# Nanobody mutations against a Paenibacillus ABM domain-containing protein

The nanobody covers a face of β-strands and adjoining loops on its target, an ABM domain-containing protein from Paenibacillus. Hydrophobic side chains fill the middle of this surface, and charged ones line its rim.

Target sequence: MFVKMYIYHVNLTRIAEYEKIMERADKLYKRYVNYELFYMESEEDPGKFIEVQTYASEELYEIGHKLINKDPEFMDLYQSFEAVLAPHNKEIHEETLRDH

Starting nanobody: DVQLVESGGGLVQAGGSLRLSCAASGFTFGAFAMYWGRQAPGKGREWVSGINLRTGRTAYASSVKGRFTISRDNAKNTLYLQMNNLKPEDTALYYCVKLVIYDGGGGFGVDAYLYWGQGTQVTVSS

Predicted starting complex, target first:
Amino acid sequence: MFVKMYIYHVNLTRIAEYEKIMERADKLYKRYVNYELFYMESEEDPGKFIEVQTYASEELYEIGHKLINKDPEFMDLYQSFEAVLAPHNKEIHEETLRDH
Amino acid sequence: DVQLVESGGGLVQAGGSLRLSCAASGFTFGAFAMYWGRQAPGKGREWVSGINLRTGRTAYASSVKGRFTISRDNAKNTLYLQMNNLKPEDTALYYCVKLVIYDGGGGFGVDAYLYWGQGTQVTVSS
């Protein structure tokens, strides 16, 4: 099992747009790879989101992402995602969760 | 503290069915998802199925899709795996996994934990 976690801040005025982007992204990813997507907004830090993607294996994640990266819709979605990030904090923190 | 105890494994003929249970103990905020994994003799661990505890969405590895069904009973804090049309290649130690996420607010800080059960053996004879 292979789990990717992303932490970032969304522009508070564009959260509805962010949610539509995530819905489109989930639909795109599921065309190429079996995975689960969940995200939640922090109750204590408005606009902070925690995104979790779960894959059967690291190999399937890598294969799936190679195919996704070639899909023209992914480029458009990623640009849209970056555009809705908080204007003063566009960093995306990434972690990989493994049982060690 | 979270503990996971699997049960329902055993020996079954090919084409048969088994239902696995995973009893989760311990209360947690931030319960996010639960999974079934397996490890066949001489092979690494692999993911079999998952369920998102917030949305109820399910997912399956391609090798089990259409034959296995993941479900849960929130009142009993128990995860299930219904396995139908079993094949010898399904022989493995099956274990459940729980993902818990705590968000303390502020910055990028979160705490995420994976909890693993000890597993229950499934053996499918030809």

All structures and binding changes here are computational predictions, not experimental observations. Numbering is sequential along each chain rather than following an antibody scheme. Mutations are always in the nanobody, and each variant is compared with the baseline, the best design up to that point.

## Gly106Arg

Gly106Arg ranks higher and becomes the baseline. The CDR3 glycine only grazes target Asp45 and Lys48, whereas arginine packs against Asp45. A positive side chain plausibly suits this acidic loop, although no salt bridge is modelled.

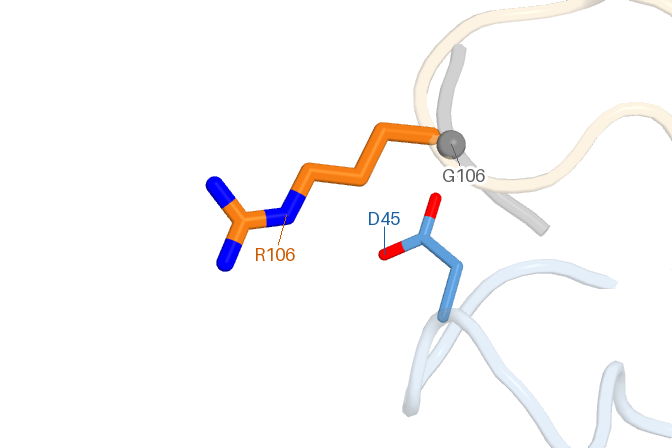
Gly106Arg beside target Asp45, with the old side chain gray, the new one orange and target residues blue. Here and below, any dashes link polar atoms that lie close in one sampled model; some don't hold up in repeat predictions, and the text doesn't count them.

## Val110Phe

Val110Phe is predicted to diminish binding and is dropped. Valine in CDR3 rests on target Ile7 and Ile50; phenylalanine keeps Ile7 and reaches Met5 and Glu95 but leaves Ile50. Nanobody Asp103 also loses Ile50, suggesting that the ring displaces the loop.

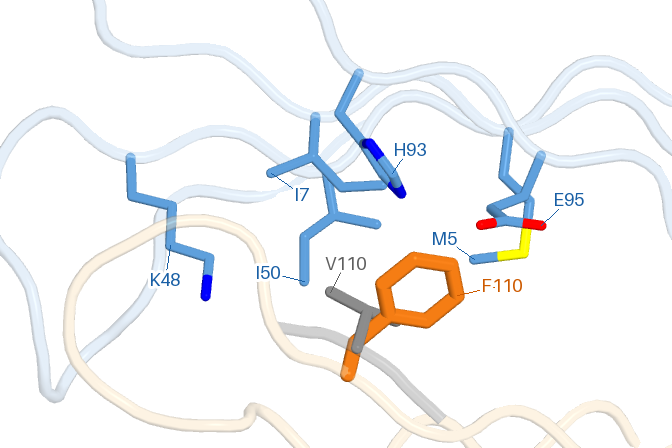
Val110Phe with target Met5, Ile7, Ile50 and Glu95.

## Tyr35Phe

Tyr35Phe comes out behind in the prediction, so tyrosine stays. This CDR1 residue packs on target Met1 and Thr54 and hydrogen-bonds to Thr54. Phenylalanine trades Met1 for Phe38 and cannot make that bond, which may leave the large ring without a polar anchor.

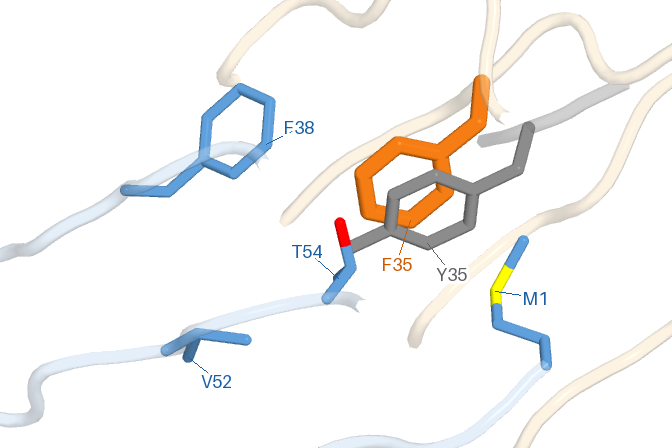
Tyr35Phe with target Met1, Phe38 and Thr54.

## Phe29Ser, Phe32Leu and Tyr113Phe

With Phe29Ser, Phe32Leu and Tyr113Phe, computed binding goes up, and all three enter the baseline. Leu32 in CDR1 covers target Phe38, Met40 and Val52, as phenylalanine does. Position 29 has no stable contact either way, and Phe113 only brushes target Leu97.

Meanwhile, nanobody Arg57 gains packing on target Lys30 and Glu36, and nanobody Tyr35 switches its hydrogen bond from target Thr54 to Asp99. This variant alone cannot apportion the credit.

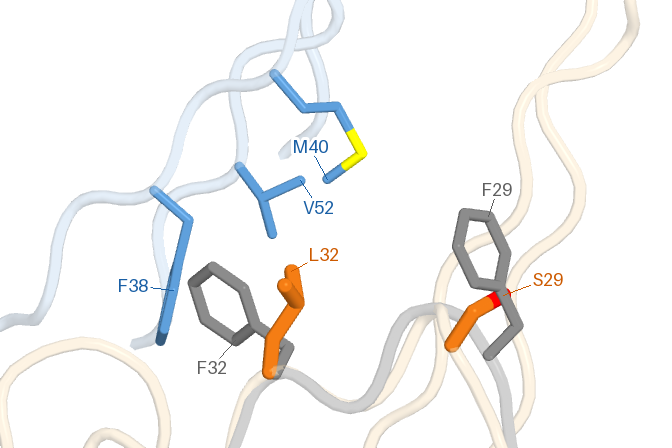
Phe32Leu and Phe29Ser with target Phe38, Met40 and Val52, the old binder overlaid on the new pose.

## Leu32Phe

The reversion Leu32Phe ranks lower, and leucine is retained. Phenylalanine adds target Tyr39 to the same hydrophobic contacts, but nanobody Arg57 loses target Lys30 and nanobody Leu99 loses target Val3. This isolates a preference for leucine, perhaps because its smaller size lets the other loops settle.

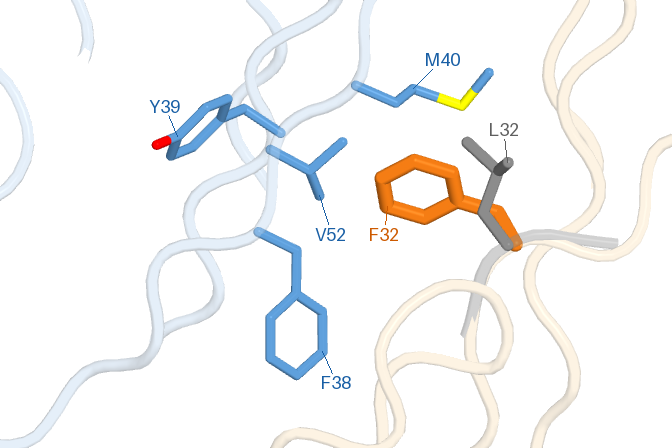
Leu32Phe with target Phe38, Tyr39, Met40 and Val52, the old binder overlaid on the new pose.

## Gly107Asp

Gly107Asp is predicted to be neutral and is not adopted. The CDR3 backbone keeps its hydrogen bond to target Asp45 but loses the one to Lys48, and the new carboxylate sits near Asp45's like charge. These contacts do not explain why the mutation is tolerated.

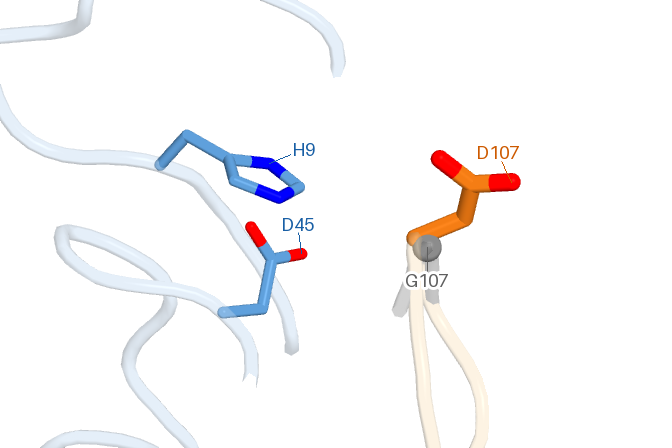
Gly107Asp with target His9 and Asp45.

## Leu99Ile

Leu99Ile is predicted to be strongly deleterious and is discarded. Leucine in CDR3 packs on target Val3, while isoleucine merely skims Met1, Val3 and Thr54. Branching next to the backbone probably fits this hydrophobic site poorly.

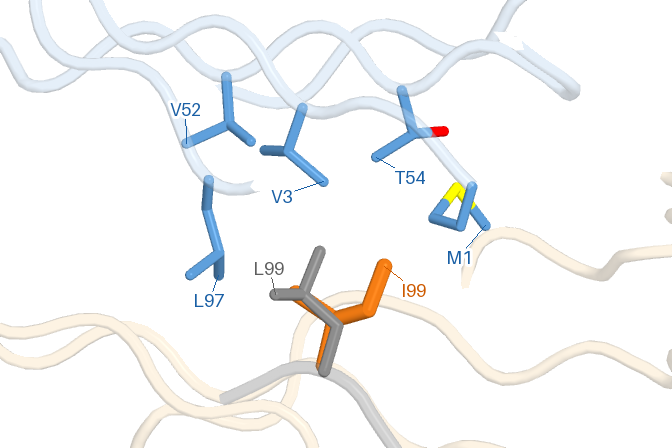
Leu99Ile with target Met1, Val3 and Thr54.

## Tyr35Phe on the current baseline

Tyr35Phe again ranks lower and is set aside. Phenylalanine keeps target Met1 and adds Thr54, but forfeits the hydrogen bond to Asp99. Nanobody Arg45 forms a salt bridge with that aspartate, apparently without making up the loss.

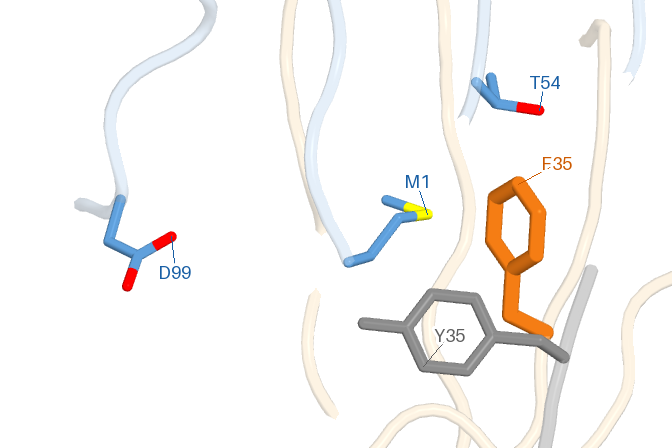
Tyr35Phe with target Met1, Thr54 and Asp99.

## Phe108Asp, Val110Tyr and Ala112Pro

Phe108Asp, Val110Tyr and Ala112Pro together come out far behind in the prediction and are rejected. Aspartate gives up the ring's packing on target Ile7, His9, Glu91 and His93. Tyr110 keeps target Ile50 but abandons Met5, Ile7 and Glu95 for Ser42, while Pro112 adds Leu97.

Nanobody Asp103 also loses its bonds to target Ser42 and Lys48. The CDR3 tip seems broadly disrupted, with no single cause isolated.

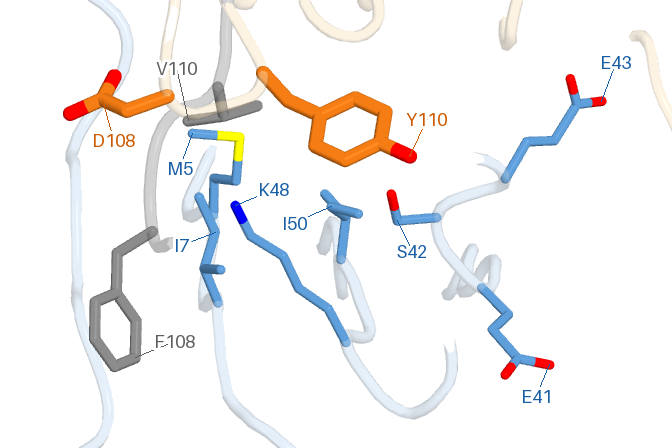
Val110Tyr and Phe108Asp with target Met5, Ile7, Ser42, Lys48 and Ile50.

## Leu114Gly

Computed binding goes down sharply with Leu114Gly, so leucine stays. It packs on target Leu97 and Asp99 near the C-terminus, where glycine makes no lasting contact. Removing the side chain likely uncovers this patch and may loosen the base of CDR3.

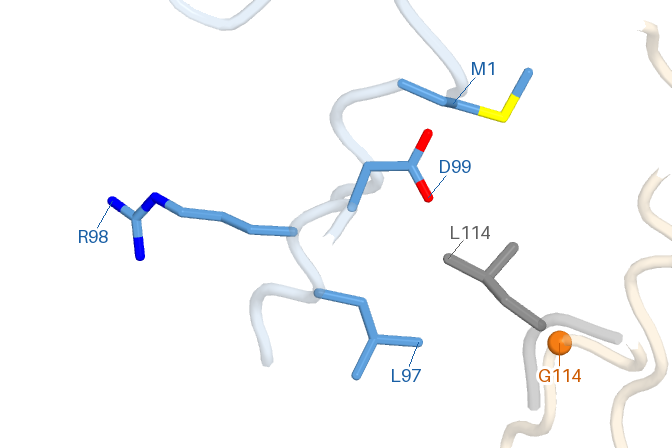
Leu114Gly with target Leu97, Arg98 and Asp99.

## Ile101Tyr

Ile101Tyr ranks much lower and is not kept. Isoleucine in CDR3 sits on target Met40 and Val52; tyrosine exchanges Val52 for Ile50, and nanobody Arg57 loses packing on target Glu36. The ring may be too bulky for this central position.

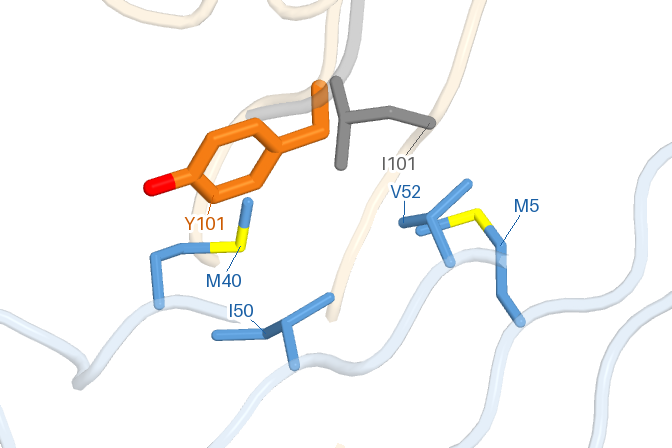
Ile101Tyr with target Met40, Ile50 and Val52.

## Leu99Thr

Leu99Thr is predicted to diminish binding greatly, leaving the baseline unchanged. The complex cannot be modelled confidently, so what replaces leucine's contact with target Val3 is unknown. Threonine shares isoleucine's β-branching and is also shorter and polar, plausibly a poor match here.

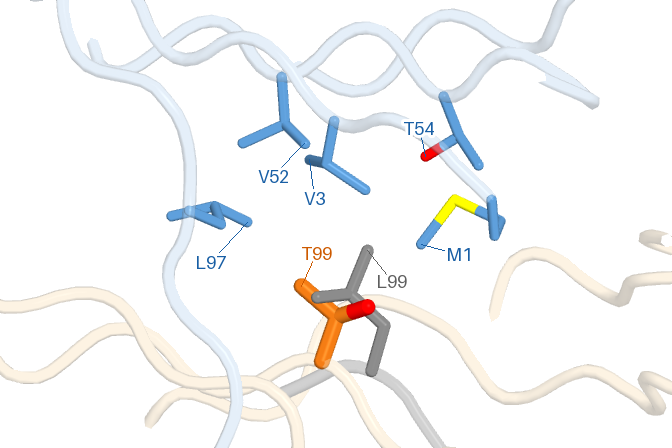
Leu99Thr with target Met1, Val3 and Val52.

## Arg54Asn, Ala59Leu and Leu99Phe

Arg54Asn, Ala59Leu and Leu99Phe are jointly predicted to be neutral and are not carried forward. In CDR2, Asn54 loses arginine's hydrogen bond to the backbone of target Tyr39, while Leu59 gains packing on Asn34 and Glu36. Phe99 extends from target Val3 to Met1, Val52, Thr54 and Leu97. The site appears to have room for a ring, though gains and losses may cancel.

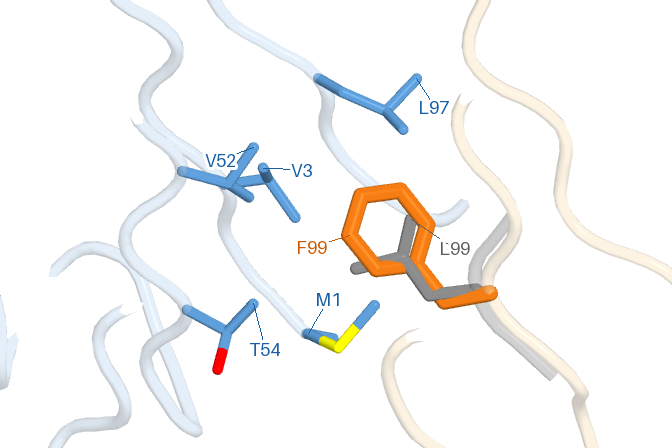
Leu99Phe with target Met1, Val3, Val52, Thr54 and Leu97.

## Tyr35Arg, Ile101Tyr and Phe108Ser

The combination of Tyr35Arg, Ile101Tyr and Phe108Ser ranks far lower and is dropped. Arg35 forms a salt bridge with target Asp99, but Tyr101 again leaves Val52, and Ser108 retains only Ile7 from the ring's patch. Since Ile101Tyr is strongly deleterious in the prediction by itself, the other two cannot be judged separately.

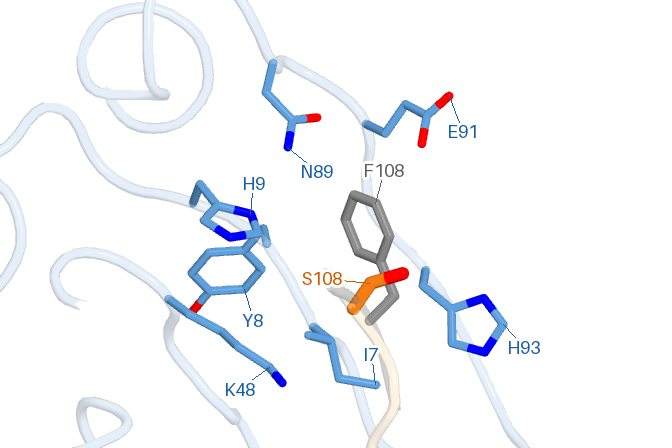
Phe108Ser with target Ile7, His9, Glu91 and His93.

## Tyr35Val, Arg106Leu and Leu114Met

Tyr35Val, Arg106Leu and Leu114Met send computed binding down steeply, and none is kept. Val35 scarcely reaches target Met1 and cannot bond to Asp99. Leu106 still packs on target Asp45 but offers no complementary charge, and Met114 keeps Leu97 while swapping Asp99 for Val3 and Arg98. Nanobody Arg57 and Leu99 lose packing too, so the cause remains unresolved.

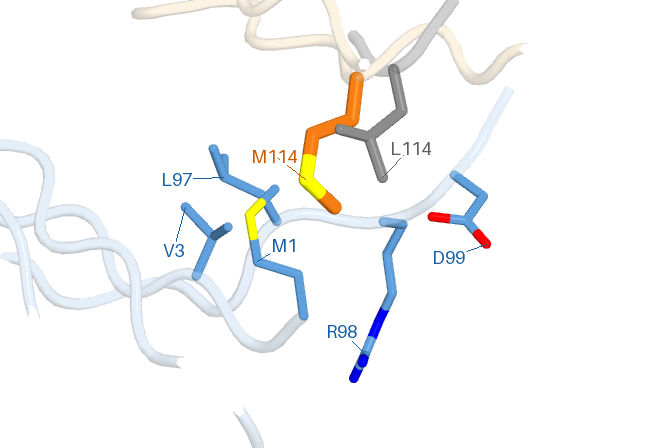
Leu114Met with target Val3, Leu97, Arg98 and Asp99.

## Arg57Lys

Arg57Lys comes out behind in the prediction, and arginine remains. In CDR2, arginine forms a salt bridge with target Glu36 and packs on Glu36 and Lys30, despite the latter's like charge. Lysine holds none of these contacts, suggesting that the guanidinium group's reach and shape matter beyond its charge.

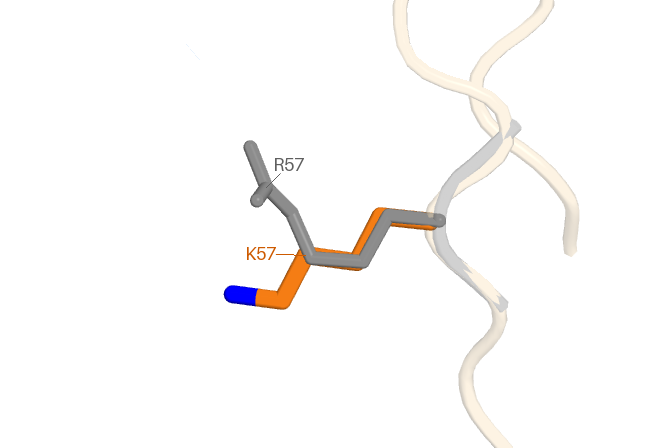
Arg57Lys, with the old binder overlaid on the new pose and no target residue near enough to draw.

## Tyr35Ser

Tyr35Ser is predicted to boost binding and becomes the baseline. Serine gives up the hydrogen bond to target Asp99 and only grazes Met1, which nanobody Leu99 now packs against. That bond is therefore dispensable. A small polar residue may free useful space that phenylalanine still occupies, though the contacts do not settle this.

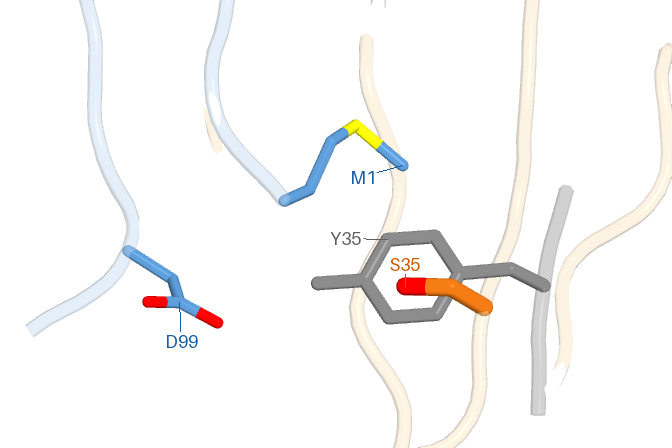
Tyr35Ser with target Met1 and Asp99.

## The resulting design

The best design carries Phe29Ser, Phe32Leu, Tyr35Ser, Gly106Arg and Tyr113Phe. It ranks far higher than the starting nanobody, and its interface is predicted with confidence.

Final nanobody: DVQLVESGGGLVQAGGSLRLSCAASGFTSGALAMSWGRQAPGKGREWVSGINLRTGRTAYASSVKGRFTISRDNAKNTLYLQMNNLKPEDTALYYCVKLVIYDGGRGFGVDAFLYWGQGTQVTVSS

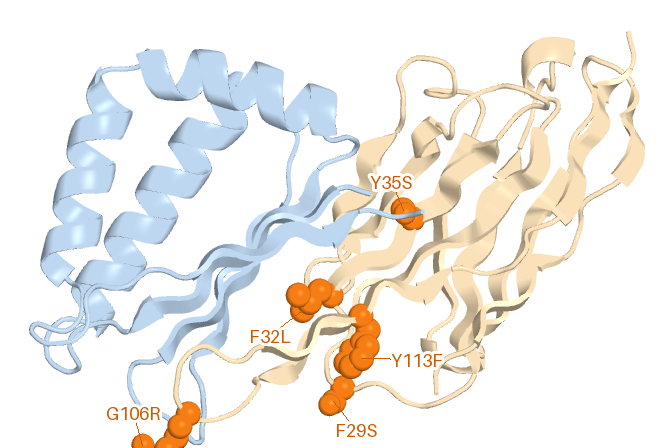
The final complex, with the target pale blue, the nanobody pale orange and mutated side chains as orange spheres.

## What this target wants

Across the central strands, the predictions favor aliphatic side chains: nanobody Leu32 and Ile101 over target Met40 and Val52, Leu99 over Met1 and Val3, and Val110 over Ile7 and Ile50. Nanobody Leu114 holds the target's C-terminal stretch. Nanobody Phe108 covers target Ile7, His9, Glu91 and His93, although it is only tested alongside other mutations.

At the rim, the predictions favor nanobody Arg57 opposite target Glu36 and Arg106 beside target Asp45. Nanobody Asp103 and the CDR3 backbone engage target Lys48 and look worth preserving. At position 35, serine ranks above tyrosine, and tyrosine above phenylalanine.

The predictions argue against aromatic rings at nanobody positions 32, 101 and 110, β-branched residues at 99, glycine at 114 and lysine at 57. Added local contacts do not guarantee a higher rank, so each mutation should be judged by how the whole interface responds.